Q: What is the target?

A: A bacterial FMN-dependent NADPH-azoreductase. The structures and effects described here come from a prediction model and may not reflect real binding.

Q: Here is the target sequence: MIEIIAGTNRPASNTLKVAHLIESLYRKSNTTARILSLADLPAEIFSPSSYAVKPPAFEPFIERVLESDGLHVVVPEYNGSFPGVMKYFIDMLKFPESFQHRCVAFTGLAAGIWGAFRSVEQLQMIFGYRNAYIMPERVWIPRINDQWNEDESDFIDPSISRMLQKQVDLFARFVERQKNN

And the starting minibinder: YTYEELREIAEDMFRLLKAAEKSFGEDSFAYVVNRNLQYMQENLLWDEIETVEDIVDELFAAQ

The two are predicted to dock like this:
Amino acid sequence: MIEIIAGTNRPASNTLKVAHLIESLYRKSNTTARILSLADLPAEIFSPSSYAVKPPAFEPFIERVLESDGLHVVVPEYNGSFPGVMKYFIDMLKFPESFQHRCVAFTGLAAGIWGAFRSVEQLQMIFGYRNAYIMPERVWIPRINDQWNEDESDFIDPSISRMLQKQVDLFARFVERQKNN
Amino acid sequence: YTYEELREIAEDMFRLLKAAEKSFGEDSFAYVVNRNLQYMQENLLWDEIETVEDIVDELFAAQ
Repeated sequence: MIEIIAGTNRPASNTLKVAHLIESLYRKSNTTARILSLADLPAEIFSPSSYAVKPPAFEPFIERVLESDGLHVVVPEYNGSFPGVMKYFIDMLKFPESFQHRCVAFTGLAAGIWGAFRSVEQLQMIFGYRNAYIMPERVWIPRINDQWNEDESDFIDPSISRMLQKQVDLFARFVERQKNN
Repeated sequence: YTYEELREIAEDMFRLLKAAEKSFGEDSFAYVVNRNLQYMQENLLWDEIETVEDIVDELFAAQ
């Protein structure tokens, strides 16, 4: 099972739309995947009291991460970095079990030209610190607002879909190789 | 790399990105961005990559 992390809590986000496309690409490759949206996180994780006692409503998110064979993280760039909700999510997960030896892949997207390069680099440092197995093949989607077809079901630039499908296929293999070790 | 060498890299990259703005496929803007980011990760230090990004952003803003 691959968990596709939609890495923002912004409503109706491009991040979630890209996560849905990636989910469909896993389906085409006969790989079981599902979306874990950070927009669904319980508001209680943002309370200072959560440091002492984790909210019960967060437990299902912890379980999904722990049961996953890999995380496909989809992330935008806000103010030169990943959204703050992503750090809250990371900080509330169990360590080391959520990260250590867990396969991770990254897809960035942005309105600008760099496709959230900085967000992806910063997240790779966090996951690497926690001994995750980071697949090096990333995809950065620039100018995301200009990429959608009319009904927002796919990209007008077929090279983006090809890069994502290649990433999906490589990550499915990466996860399977790690399971067989 | 020196700043002048980084500026040459950024200027070359800007020319490639400008040329790709109306292309699709393997000449598309998105594809060229991904190739250039891969090149920078393989050949530049983190702070050098940030310098190249800043120069390219500057060049686009001056258009």

Where does it sit?

A: On a hydrophobic patch of the target formed by Ile113, Trp114, Phe117, Trp140 and Pro142, bordered by Arg118, Glu121, Arg138, Arg143 and Asp157. The binder has three helices and 63 residues, so higher numbers always mean the target.

Q: The first design mutates glutamate 21 to arginine, leucine 37 to phenylalanine, isoleucine 49 to valine and glutamate 53 to aspartate. Is predicted binding up, down or flat?

A: Glu21 pairs with Arg143, Glu53 with Arg118, Ile49 touches Phe117, and Leu37 lies against Trp114, Phe117 and Trp140. Far down, with no reliable placement. Charge repulsion at 21 or crowding at 37 may contribute.

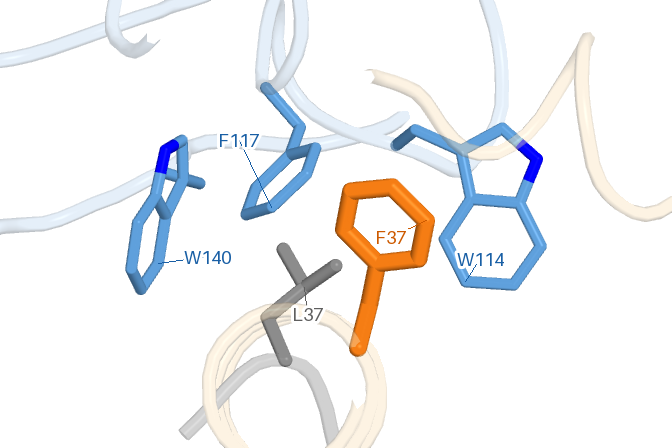
Leucine 37 to phenylalanine, overlaid on the earlier pose by Trp114, Phe117 and Trp140, with the old side chain gray, the new orange and the target blue. Dashes in these pictures mark polar contacts in a single prediction; the text counts only contacts that most of the models share.

Q: Do asparagine 34 to tyrosine, leucine 37 to tryptophan, glutamine 41 to isoleucine and glutamate 53 to tyrosine help?

A: Asn34 hydrogen-bonds to the Trp140 backbone, and Gln41 to Glu121 and Arg138; Leu37 and Glu53 both touch Trp114. No, predicted binding is far worse, and the pose is uncertain. Added bulk and lost hydrogen bonds are plausible causes.

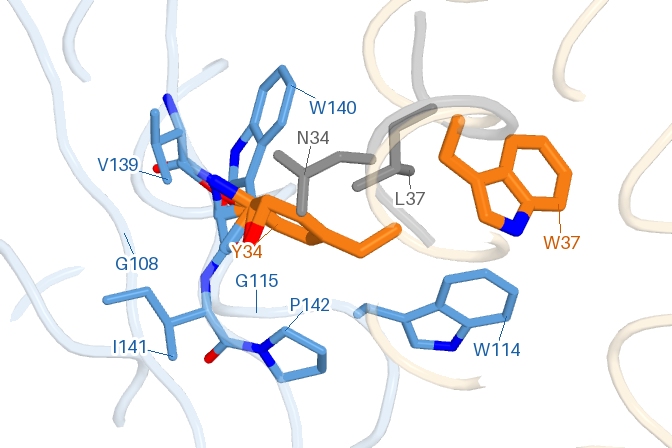
Asparagine 34 to tyrosine and leucine 37 to tryptophan, near Trp114, Trp140 and Pro142.

Q: Is it predicted to bind better with phenylalanine 24 to tyrosine, phenylalanine 29 to threonine, glutamine 41 to methionine and phenylalanine 60 to tyrosine?

A: Phe24 touches Ile156 and Asp157, Phe29 covers Ile113, Pro142 and Arg143, Gln41 bonds to Glu121 and Arg138, and Phe60 meets Ile113. No, far worse in the model, which cannot place it confidently. Threonine probably covers too little surface.

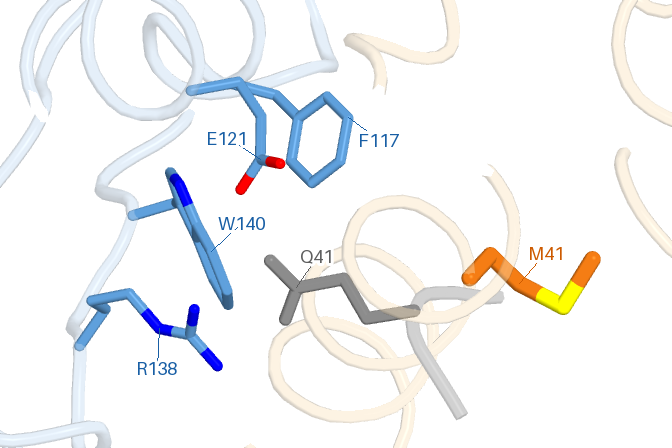
Glutamine 41 to methionine, overlaid on the earlier pose near Glu121 and Arg138.

Q: Is the design with glutamate 53 to methionine a better predicted binder than the running best?

A: Glu53, in the third helix, touches Trp114 and forms a salt bridge with Arg118. Yes, it is predicted to be better, and becomes the running best. Met53 contacts Trp114, Phe117 and Arg118, while Glu50 takes over the salt bridge and Phe24 loses its contacts. A flexible nonpolar chain likely suits these rings better than a carboxylate.

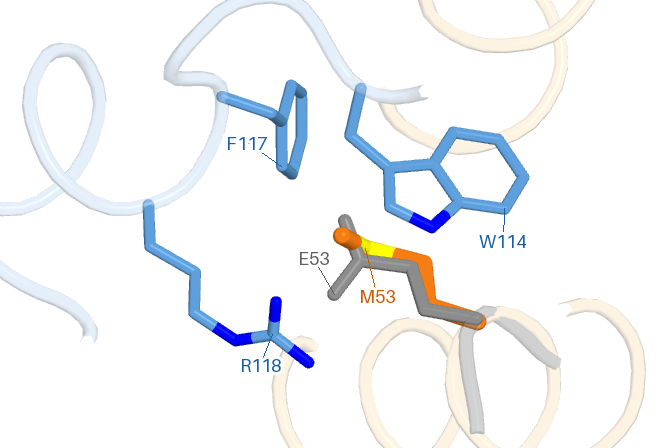
Glutamate 53 to methionine, with Trp114, Phe117 and Arg118.

Q: Up, down or flat for valine 33 to phenylalanine?

A: Val33, in the second helix, rests on Pro142. Predicted binding is down. Phe33 additionally reaches Ile113, Trp114 and Trp140, so the contacts don't explain the loss; the ring may be too large.

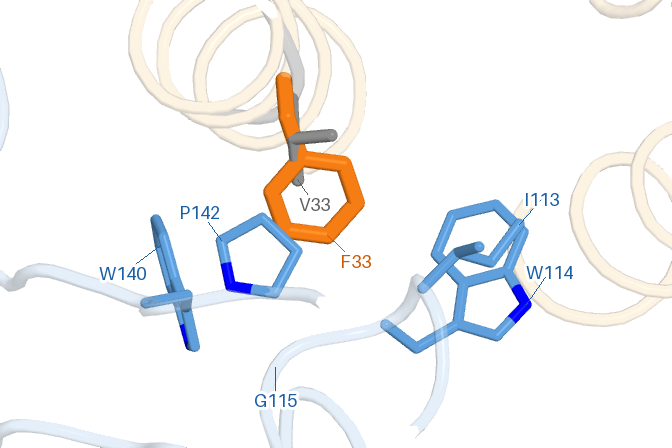
Valine 33 to phenylalanine, among Ile113, Trp114, Trp140 and Pro142.

Q: Do glutamate 21 to valine, alanine 30 to glutamine, glutamine 38 to leucine and methionine 53 to tyrosine improve predicted binding?

A: Glu21 pairs with Arg143, Ala30 sits against Pro142 and Ile160, Gln38 has no lasting contact, and Met53 meets Trp114, Phe117 and Arg118. No, binding is expected to be far worse, with no dependable pose. Valine cannot form the salt bridge, and glutamine may overfill alanine's space.

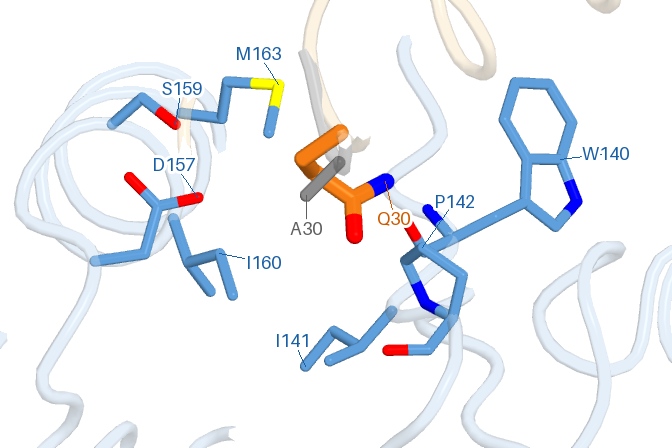
Alanine 30 to glutamine, overlaid on the earlier pose near Pro142 and Ile160.

Q: Is modelled binding better with isoleucine 9 to methionine, serine 23 to glycine, glutamine 41 to glutamate and methionine 53 to lysine?

A: Ile9 and Ser23 have no regular target partners; Gln41 and Met53 both touch Phe117. No, about the same in the prediction. Glu41 pairs with Arg138 but lies near the like-charged Glu121, Lys53 keeps only Trp114, and Asp54 loses its bridge to Arg118. Gains and losses may cancel.

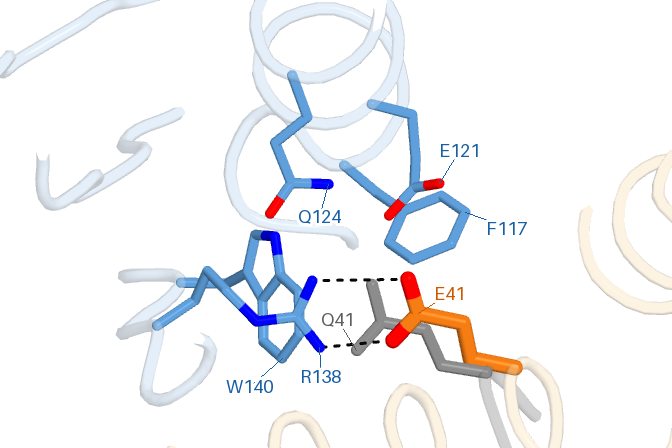
Glutamine 41 to glutamate, with Phe117, Glu121 and Arg138.

Q: Do phenylalanine 29 to serine, leucine 37 to threonine, glutamine 41 to methionine and valine 56 to glutamine beat the running best?

A: Phe29 covers Ile113 and Pro142, Leu37 and Val56 touch Trp114, and Gln41 bonds to Glu121 and Arg138. No, this is a far poorer predicted binder, without a trustworthy pose. Making three hydrophobic contacts polar probably undermines the packing.

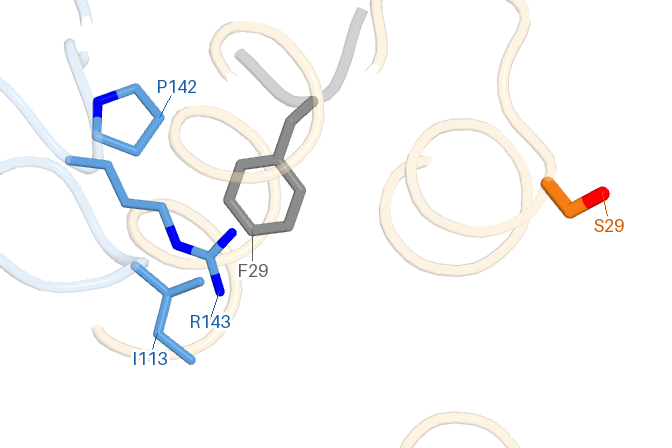
Phenylalanine 29 to serine, overlaid on the earlier pose by Ile113, Pro142 and Arg143.

Q: Which way does computed binding move with methionine 13 to tyrosine, leucine 17 to valine, asparagine 34 to serine and methionine 53 to glutamine?

A: Met13 and Met53 lie against Trp114, Leu17 grazes it, and Asn34 holds Trp140. Far down, by prediction. Ser34 keeps the backbone hydrogen bond but not the packing against Trp140. Gln53 bonds to Arg118, yet both it and Trp46 lose Phe117. Thinner coverage of the aromatic patch may be responsible.

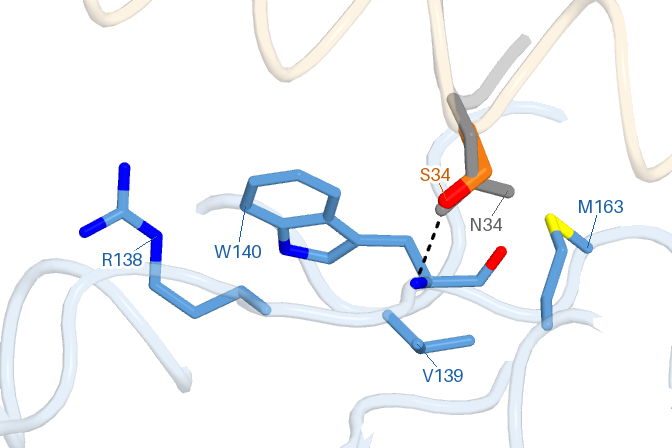
Asparagine 34 to serine, beside Trp140 and Met163.

Q: Is tyrosine 31 to glutamate expected to strengthen binding?

A: Tyr31 only brushes Ser159 and Met163. No, predicted binding stays about the same. Glu31 forms a salt bridge with Arg162, but at this edge water may compete for both charges.

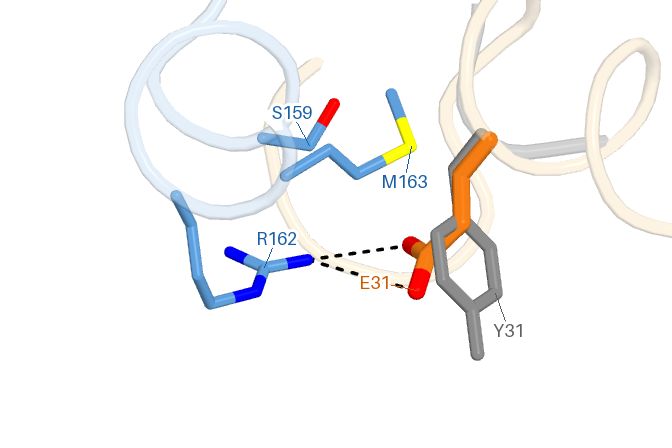
Tyrosine 31 to glutamate, with Ser159, Arg162 and Met163.

Q: Is it predicted to bind better with glutamate 26 to glutamine?

A: Glu26, in a loop, hardly reaches Arg162. No, about the same in the model. Gln26 is equally marginal, so this charge seems to matter little.

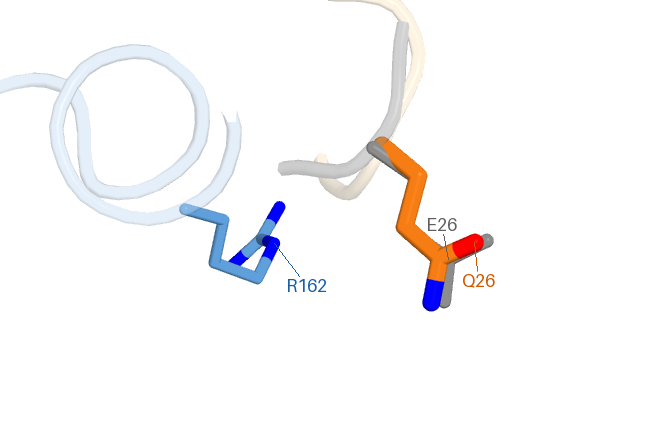
Glutamate 26 to glutamine, near Arg162.

Q: Is the design with phenylalanine 24 to glutamate, aspartate 27 to glutamate, tyrosine 31 to glutamate and glutamine 38 to tyrosine better than the running best?

A: Of these, only Tyr31 touches the target, and faintly. Yes, it is the better predicted binder, and all four mutations carry forward. Tyr38 lies against Arg138 and Trp140 and hydrogen-bonds to the Arg138 backbone, though Gln41 loses Trp140 and Trp46 loses Arg118. Glu31 touches Ser159; Glu24 and Glu27 have no steady partners. Tyr38 is a plausible source of the gain, but no design isolates it.

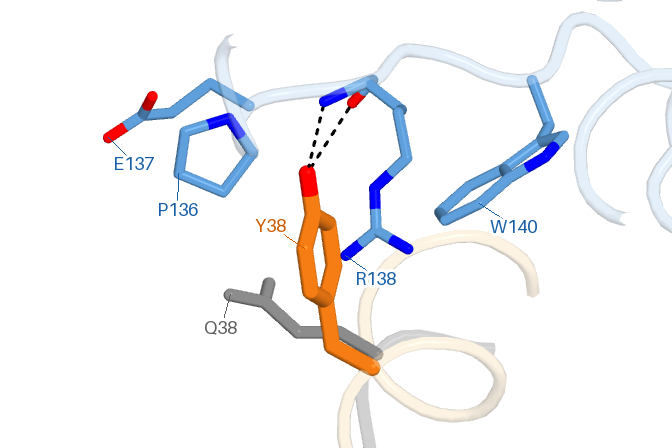
Glutamine 38 to tyrosine, with Arg138 and Trp140.

Q: Up, down or flat for glutamate 21 to tyrosine, asparagine 34 to aspartate, leucine 37 to glutamate and valine 56 to tyrosine?

A: Glu21 pairs with Arg143, Asn34 bonds to Trp140, and Leu37 and Val56 meet Trp114. Predicted binding is far down, and placement is uncertain. Burying two carboxylates against the aromatic patch is probably costly.

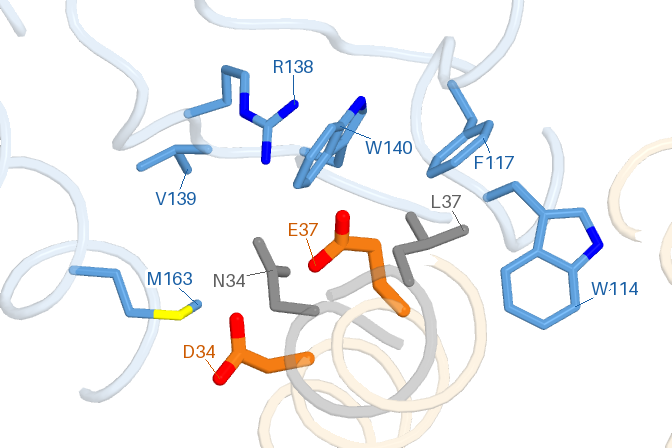
Leucine 37 to glutamate and asparagine 34 to aspartate, near Trp114, Phe117 and Trp140.

Q: Do glutamate 21 to lysine, serine 28 to lysine, glutamate 31 to glutamine and isoleucine 49 to valine help?

A: Glu21 pairs with Arg143, Ser28 hydrogen-bonds to Asp157 and Ser159, Glu31 touches Ser159, and Ile49 meets Phe117. No, it is predicted to bind worse. Gln31 and Val49 keep their contacts, but Lys21 puts positive charge beside Arg143 and Lys28 loses both hydrogen bonds, which may explain the drop.

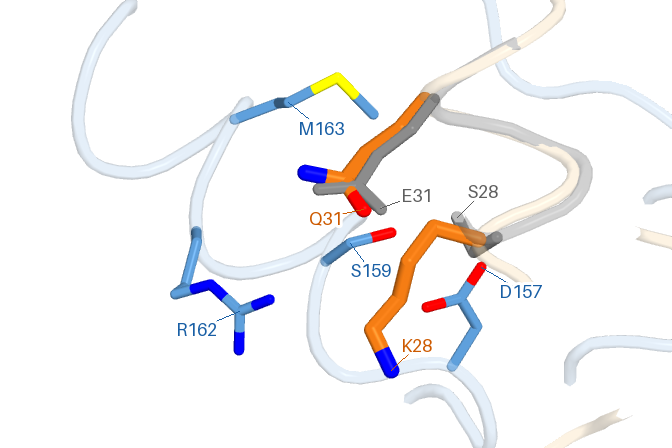
Glutamate 31 to glutamine and serine 28 to lysine, near Asp157 and Ser159.

Q: Is modelled binding better with tyrosine 39 to tryptophan?

A: Tyr39 makes no consistent target contact. No, about the same by prediction. Trp39 also stays clear, so its larger ring likely has nothing to grip.

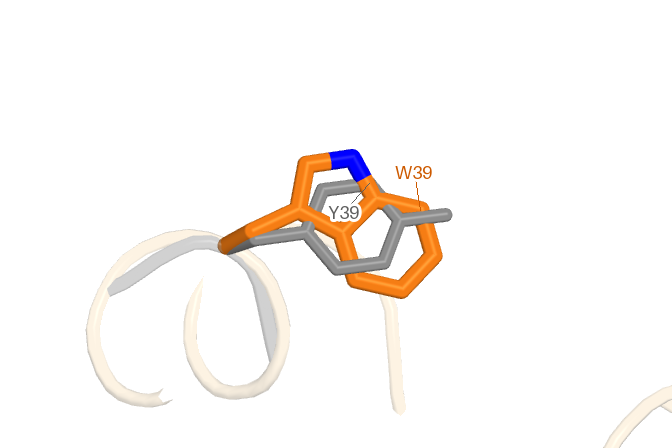
Tyrosine 39 to tryptophan, with no target residue close enough to draw.

Q: Do alanine 30 to serine, leucine 37 to isoleucine, glutamate 50 to lysine and phenylalanine 60 to tyrosine outdo the running best?

A: Ala30 meets Pro142 and Ile160, Leu37 the three aromatic residues, Glu50 Arg118, and Phe60 Ile113. No, it is a poorer predicted binder. Ser30, Ile37 and Tyr60 keep those partners, and Ser30 adds a hydrogen bond to Asp157. Lys50 gives up the salt bridge, one possible cause, and Met40 replaces Met13 against Trp114.

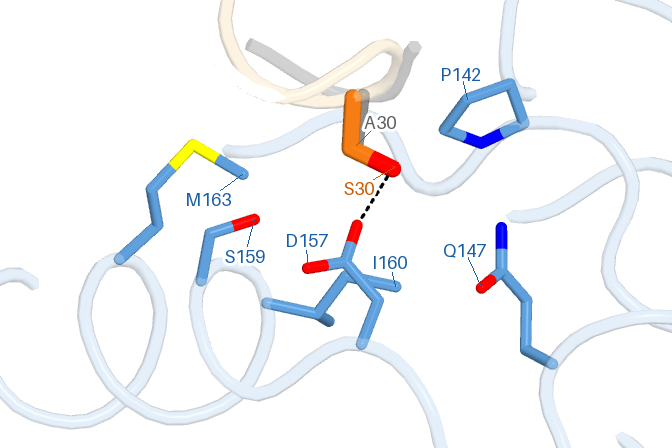
Alanine 30 to serine, with Pro142, Asp157 and Ile160.

Q: Which design is best overall?

A: The one carrying Glu24, Glu27, Glu31, Tyr38 and Met53, predicted to bind far better than the start, with a confident interface: YTYEELREIAEDMFRLLKAAEKSEGEESFAEVVNRNLYYMQENLLWDEIETVMDIVDELFAAQ

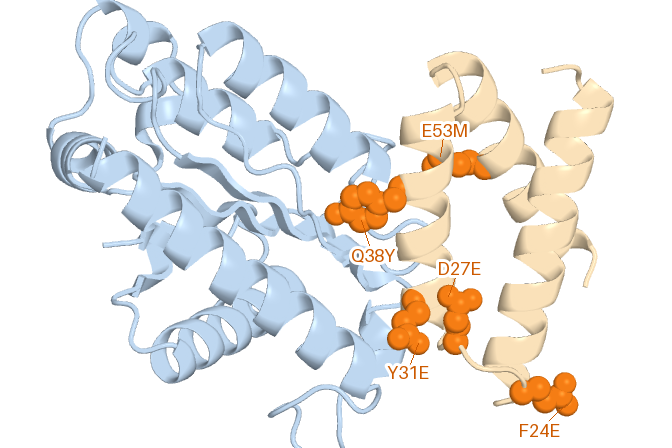
The final complex, target pale blue and binder pale orange, with mutated side chains as orange spheres.

Q: What does this target want from a binder?

A: The predictions favor nonpolar coverage of its hydrophobic patch: Leu37 and Met53 against Trp114 and Phe117, supported by Ile49 and Val56, with Phe29 and the compact Ala30 and Val33 over Pro142. Around that, they favor hydrogen bonds from Ser28, Asn34 and Gln41, Tyr38 beside Arg138 and Trp140, and acidic Glu21 and Glu50 facing Arg143 and Arg118.

They disfavor a large ring at 33 and, with less certainty because these mutations came in groups, replacing Leu37, shrinking Phe29 or putting positive charge at 21 or 50. The single mutations at peripheral positions 26, 31 and 39 make little predicted difference.